The target was a HEAT repeat-containing protein from Micrococcaceae, possibly a single domain of it.

Target sequence: MESAVRRYGADEVVDWAAGLLAGADPDDAGPDDAGLDGAGKNGVRDIRLLGGSPGWHAYWFRVWGARALLYVWDTTAAPAVVAGLSDDHWRVREMCAKVCRLRDLPEAADELVKLMADGTERVRIAAAKAIGDTCEADAAGPLLAGEFGSLREAAAAAQALDRMEQRLDRRLR

Starting binder, a 68-residue minibinder: SEAEEKDEVDDALDFLEDLLDMYLEHDPGDKEAKSLVSKIKTVRELQASIAESKALIVEVAKFLKKVF

Co-folded model of the target and the binder:
Amino acid sequence: MESAVRRYGADEVVDWAAGLLAGADPDDAGPDDAGLDGAGKNGVRDIRLLGGSPGWHAYWFRVWGARALLYVWDTTAAPAVVAGLSDDHWRVREMCAKVCRLRDLPEAADELVKLMADGTERVRIAAAKAIGDTCEADAAGPLLAGEFGSLREAAAAAQALDRMEQRLDRRLR
Amino acid sequence: SEAEEKDEVDDALDFLEDLLDMYLEHDPGDKEAKSLVSKIKTVRELQASIAESKALIVEVAKFLKKVF
Repeated sequence: MESAVRRYGADEVVDWAAGLLAGADPDDAGPDDAGLDGAGKNGVRDIRLLGGSPGWHAYWFRVWGARALLYVWDTTAAPAVVAGLSDDHWRVREMCAKVCRLRDLPEAADELVKLMADGTERVRIAAAKAIGDTCEADAAGPLLAGEFGSLREAAAAAQALDRMEQRLDRRLR
Repeated sequence: SEAEEKDEVDDALDFLEDLLDMYLEHDPGDKEAKSLVSKIKTVRELQASIAESKALIVEVAKFLKKVF
């Protein structure tokens, strides 16, 4: 990640990551000279510059785009992150919830609350953590419900409520 | 802090599991990769069990303080 920012600047890397998250073709996304040795026109956009690895399926590029936004950020990426909370693939939804948590996106609150009912445990956990760190008290309902699909979810919800109470200086339980 | 360290470990395990699962999409028969995924899941279950145990200790302590 740091070497991509050094080569292309933070704005270019953010545009690259947000484009991948939004489903841009990895062969067309990013700087034309990513991976060039300076001698040829073989501008292969190397996902490893964003800290990812080539996967067997296209959704991995959306995952790596979202993950890169944990390390480089501009608010221009926020629409792509919020849209990614509804992505077809659970790994994209999970990673976008992690980005929402770190980048404190108030516009994501309704979508994060919806993710507490997601079919995938890791998505529900990431949503709980994001709600705890970034949302107002009116989003606490799913954390207070008290019935979770696993011990991991119950622990994440309890910790999220603790963080939320501390952040808001308010008892919710 | 302990809570921040736990989140860092959870995120690292998520990333490693993602890489292992991506590899297993290519080579679904790799026994070592499957074993590593299983170990990650076991570690996560142990972490959850420790958290529940800590919560129970607090709950019992609150009850005992109330009655004694």

Every structure and binding effect here came from computation, so treat each as an informed guess that was never measured.

We began with H26Q, in the binder's first helix, and predicted affinity was essentially unchanged. Glutamine lay against the target's W56 just as histidine had, suggesting that this contact did not need a ring. The starting design remained the running best.

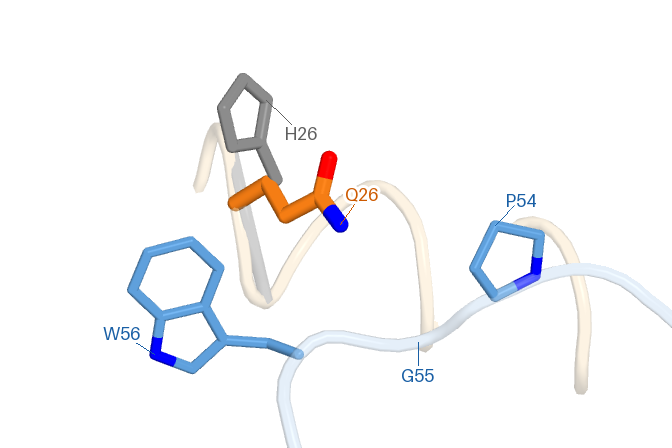
H26Q beside the target's P54, G55 and W56, with the old side chain gray, the new one orange and target residues blue. These views use one predicted model apiece and draw its polar contacts as dashes; the discussion ignores those that don't recur across predictions.

The next candidate, D11E+D14N, was a poorer predicted binder. E11 kept the salt bridge to the target's K98. Neutral N14 still rested against the target's R122 but gave up aspartate's bridges to both K98 and R122. That lost charge was a plausible cause, though the two replacements were not separated.

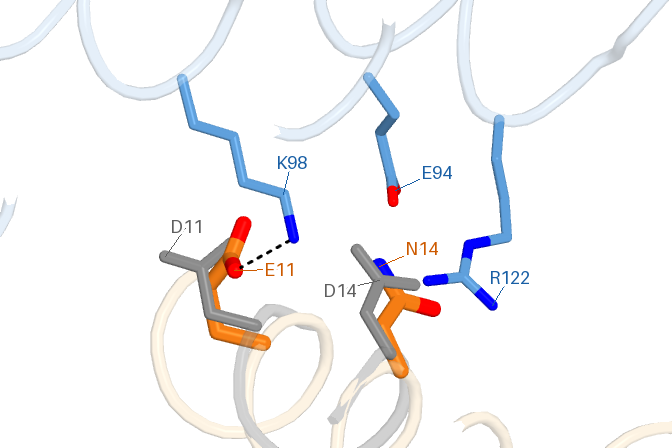
D11E+D14N with the target's E94, K98 and R122.

With D18E, one turn along the helix, the modelled interaction got much weaker. Aspartate had packed against the target's W60 and formed salt bridges with R91 and R122. Glutamate touched W60 and R91 but made neither bridge, and the binder's M22 lost contact with the target's W64. The charge was the same, so the extra length probably spoiled the fit.

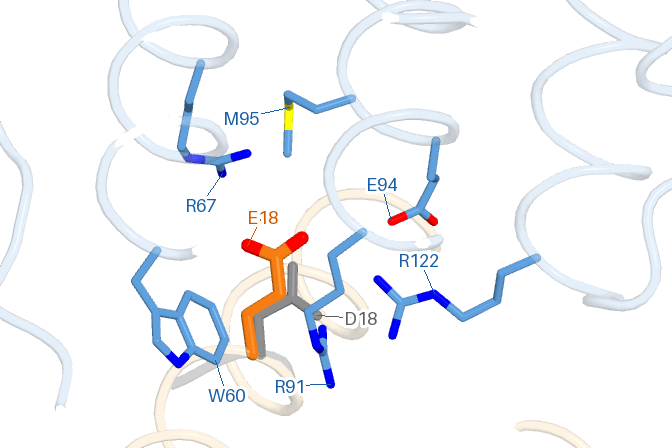
D18E among the target's W60, R67, R91, E94, M95 and R122.

D14E was predicted to diminish binding sharply. Glutamate kept the bridges to the target's K98 and R122, but farther along, the binder's D7 lost its bridges to R101 and K129, and its D10 lost one to K129. The longer side chain may have nudged that end of the helix out of position.

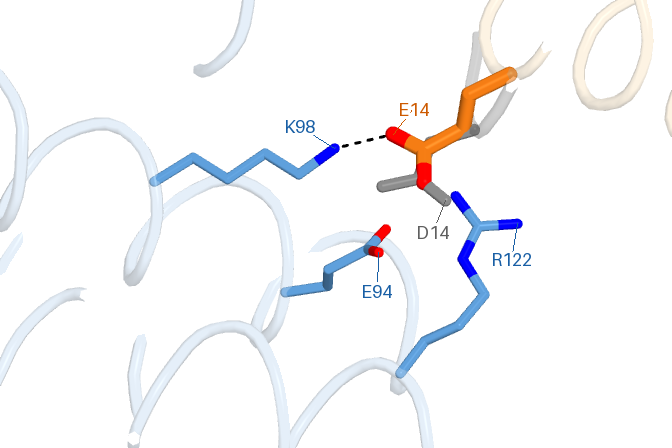
D14E with the target's E94, K98 and R122.

Predicted affinity increased with D21S+R44Q. Serine traded a salt bridge with the target's R91 for a hydrogen bond. On the binder's second helix, R44 had placed a positive charge near the target's R122 and R152. Neutral glutamine hydrogen-bonded to R152, which also gained salt bridges to the binder's D10 and D14. Relieved repulsion was a likely explanation, although neither replacement was tested alone. This became the running best.

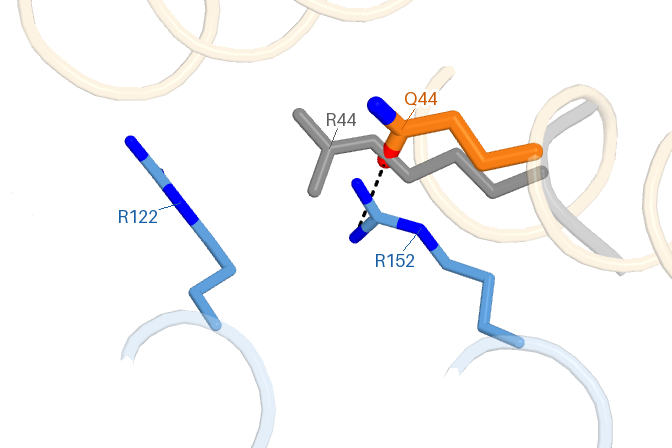
R44Q near the target's R122 and R152.

E17P+D18I was predicted to bind far worse, and no reliable bound arrangement emerged. The two original acids had both paired with the target's R122, and D18 also with R91. Neither new residue could do that, and proline tends to disrupt a helix, so either could have been responsible.

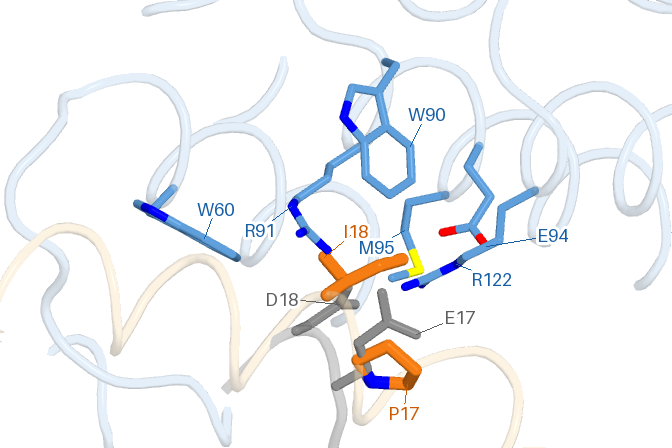
E17P+D18I laid onto the earlier pose, with the target's W60, W90, R91, E94, M95 and R122.

E8R, early in the first helix, was predicted to boost binding. Neither glutamate nor arginine touched the target consistently. Elsewhere, the binder's D14 gained a backbone hydrogen bond with the target's R122, while D10 lost its bridges to K129 and R152, and A48 left the target's L151. These shifts did not clearly explain the gain. The running best now carried E8R+D21S+R44Q.

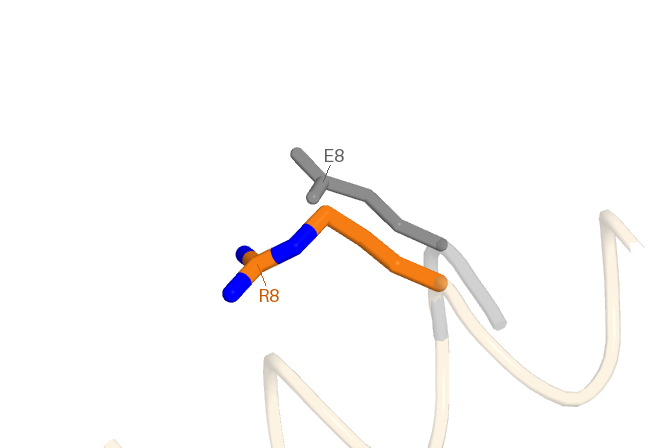
E8R, with no target residue near enough to draw.

E45V, in the second helix, made the modelled interaction weaker. Both side chains only grazed the target's L151, so the contacts offered no explanation.

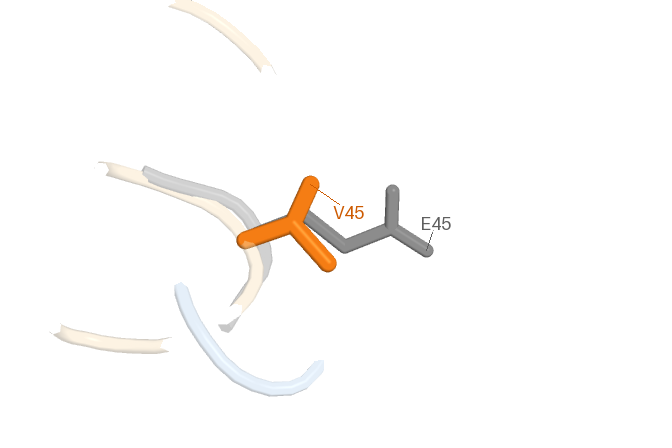
E45V, with no target residue within drawing range.

The candidate D7S+D11T was a much poorer predicted binder and could not be placed on the target with confidence. D7 had bridged to the target's R101 and K129, and D11 to K98. Small neutral hydroxyl groups presumably could not stand in for both acids against this positive patch.

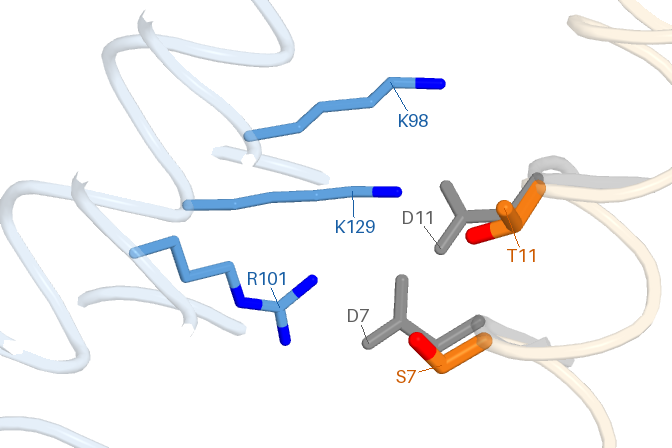
D7S+D11T overlaid on the earlier pose, with the target's K98, R101 and K129.

For D11R+D14S, predicted affinity decreased steeply, leaving no trustworthy pose. Arginine put a positive charge where D11 had paired with the target's K98, and serine removed the acid shared by K98, R122 and R152. Repulsion and lost attraction may both have contributed.

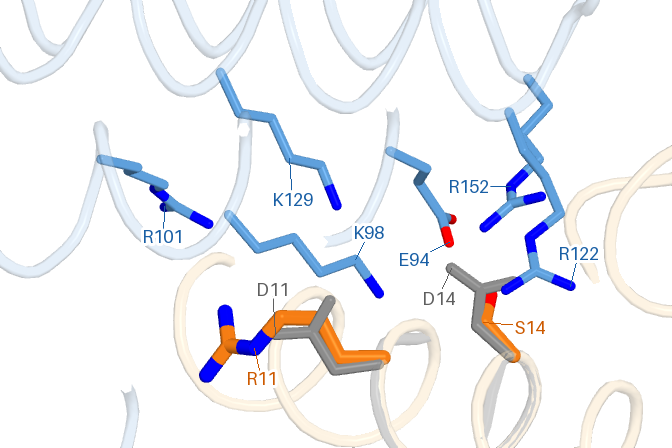
D11R+D14S on the earlier pose, with the target's E94, K98, R101, R122, K129 and R152.

M22I+E45P was predicted to bind worse. Flexible methionine had reached the target's S53, G55, W60 and W64. Shorter, branched isoleucine kept those tryptophans and picked up W56, but lost S53 and G55, while the binder's H26 came off W56. Proline lost the faint touch on the target's L151 and may have strained the second helix. Since E45V alone had also lowered predicted affinity, isoleucine could not be singled out.

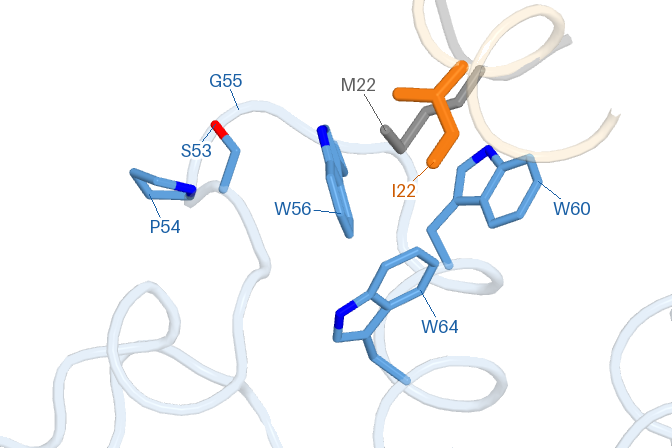
M22I with the target's S53, P54, G55, W56, W60 and W64.

The modelled interaction became far weaker with E17M+Q44M. M17 merely brushed the target's R122, where glutamate had formed a salt bridge, and the binder's D14 lost its backbone hydrogen bond to that arginine. M44 lay against the target's R152 as glutamine had. The visible losses pointed toward position 17, without isolating it.

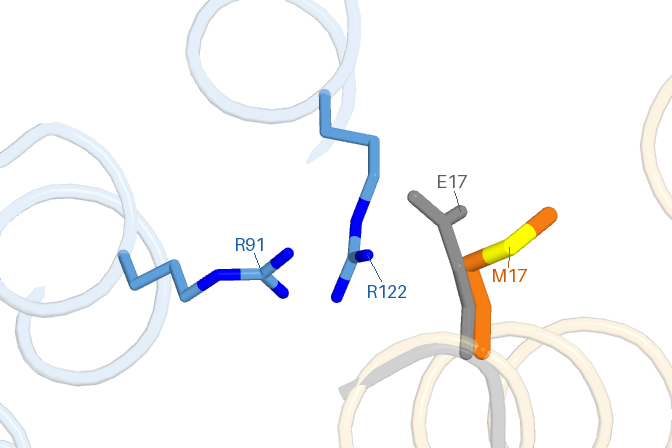
E17M near the target's R91 and R122.

F15Q+H26I was predicted to diminish binding. Phenylalanine had packed against the target's W64 and R67, whereas glutamine offered only a hydrogen bond to R67. I26 kept contact with the target's W56. The binder's M22 shifted from S53 to W56, and its D14 lost the bridge to K98. Losing the aromatic ring was a reasonable suspect, though H26I might have contributed.

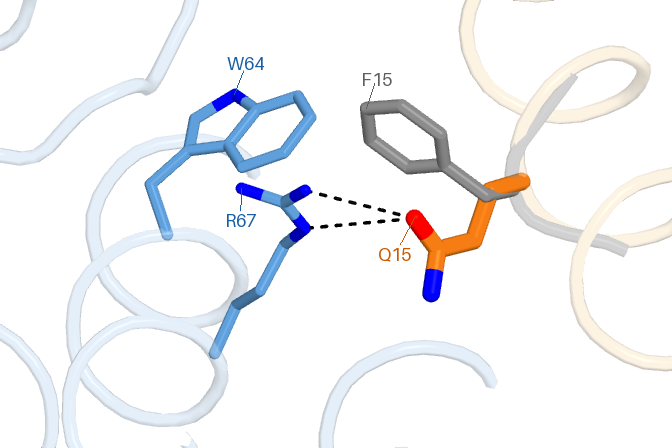
F15Q with the target's W64 and R67.

D7E left predicted affinity about where it was. Glutamate preserved the bridges to the target's R101 and K129 and added packing against K129, while the binder's D14 lost its bridge to K98. Position 7 seemed to have room for a longer acid, unlike 14 and 18. The running best kept aspartate.

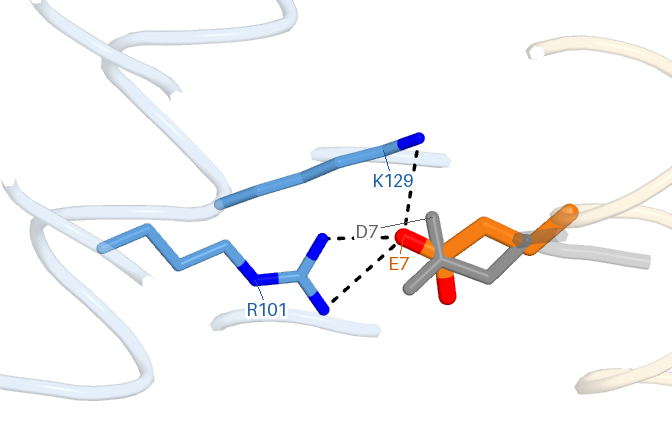
D7E with the target's R101 and K129.

Predicted affinity decreased with D14T+F15Y. Threonine hydrogen-bonded to the target's K98 and still touched R122, but aspartate's bridges to K98, R122 and R152 were gone. Tyrosine preserved the packing on the target's W64 and R67 and added a hydrogen bond to the backbone of G51. The missing charge at 14 probably outweighed anything tyrosine offered.

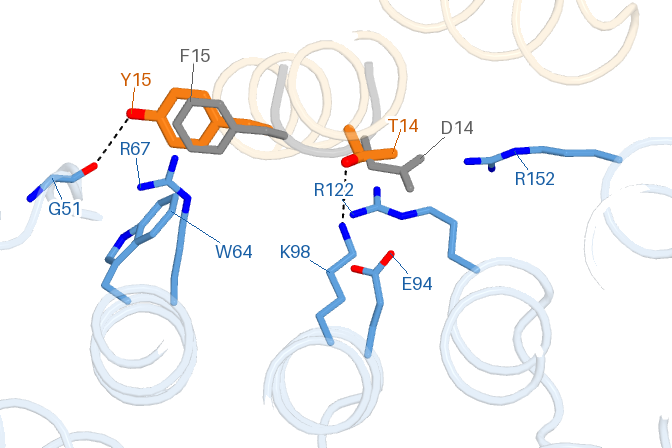
D14T+F15Y with the target's G51, W64, R67, E94, K98, R122 and R152.

Q44N+Q47D gave a far poorer predicted binder. N44 still touched the target's R152. In the binder's loop, Q47 had lain against L151 and R152, but the shorter aspartate only skimmed the target's A155. The binder's M22 also moved from S53 and G55 to W56. Lost reach may have mattered, and the added acid found no positive partner.

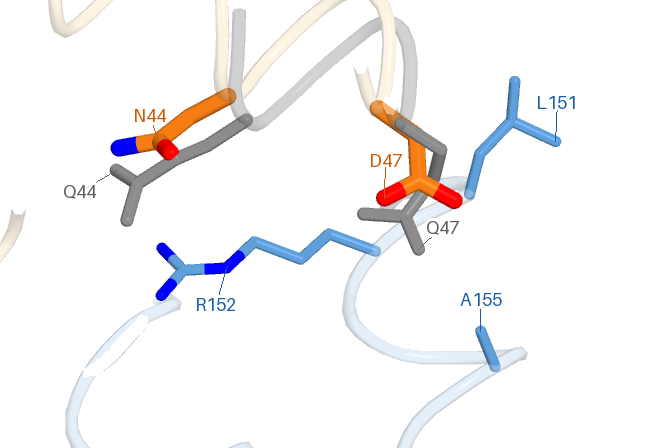
Q44N+Q47D with the target's L151, R152 and A155.

D11S+D14P was predicted to bind much worse, with no dependable pose. It removed both acids that had paired with the target's K98, along with D14's links to R122 and R152. Proline may also have bent the binder's main contact helix.

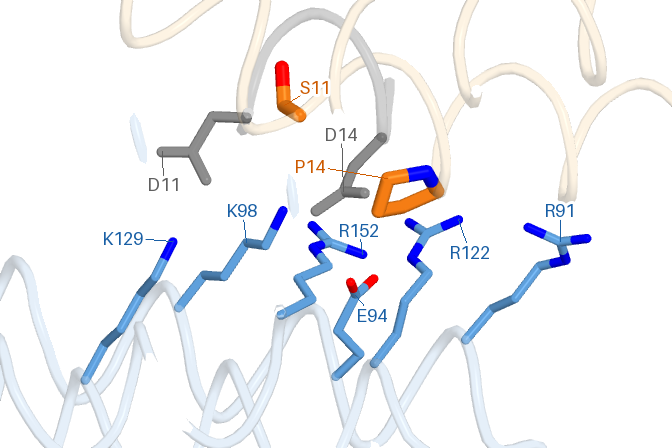
D11S+D14P superimposed on the earlier pose, with the target's R91, E94, K98, R122, K129 and R152.

The best design overall carried E8R+D21S+R44Q. It had a confidently modelled interface and was predicted to bind far better than the start.

Final sequence: SEAEEKDRVDDALDFLEDLLSMYLEHDPGDKEAKSLVSKIKTVQELQASIAESKALIVEVAKFLKKVF

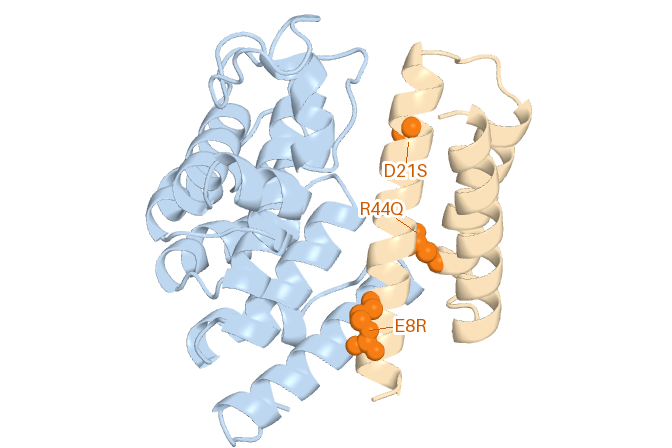
The final complex, with the target pale blue, the binder pale orange and the side chains that differ from the start as orange spheres.

So what did this target want? Above all, the predictions favored a row of acids on the binder's first helix, at 7, 11, 14, 17 and 18, facing the target's R91, K98, R101, R122, K129 and R152. Either acid served at 7, but 14 and 18 preferred the short aspartate, despite the target's nearby E94.

Beside that row, they favored an aromatic ring at 15 and hydrophobic L19 and M22 against the target's W64, with M22 also reaching W60. The binder's E25 hydrogen-bonded to Y59 and W60 but was never varied, and 26 accepted histidine or glutamine. The preferred design also had serine at 21, glutamines at 44 and 47 against the target's R152, and arginine at 8 and glutamate at 45 for reasons the contacts left open.

Though many of these lessons rested on paired replacements, the predictions argued against neutralizing the acidic row, lengthening 14 or 18, shortening 47, putting proline in the helices, or pointing a positive charge at the target's lysines and arginines.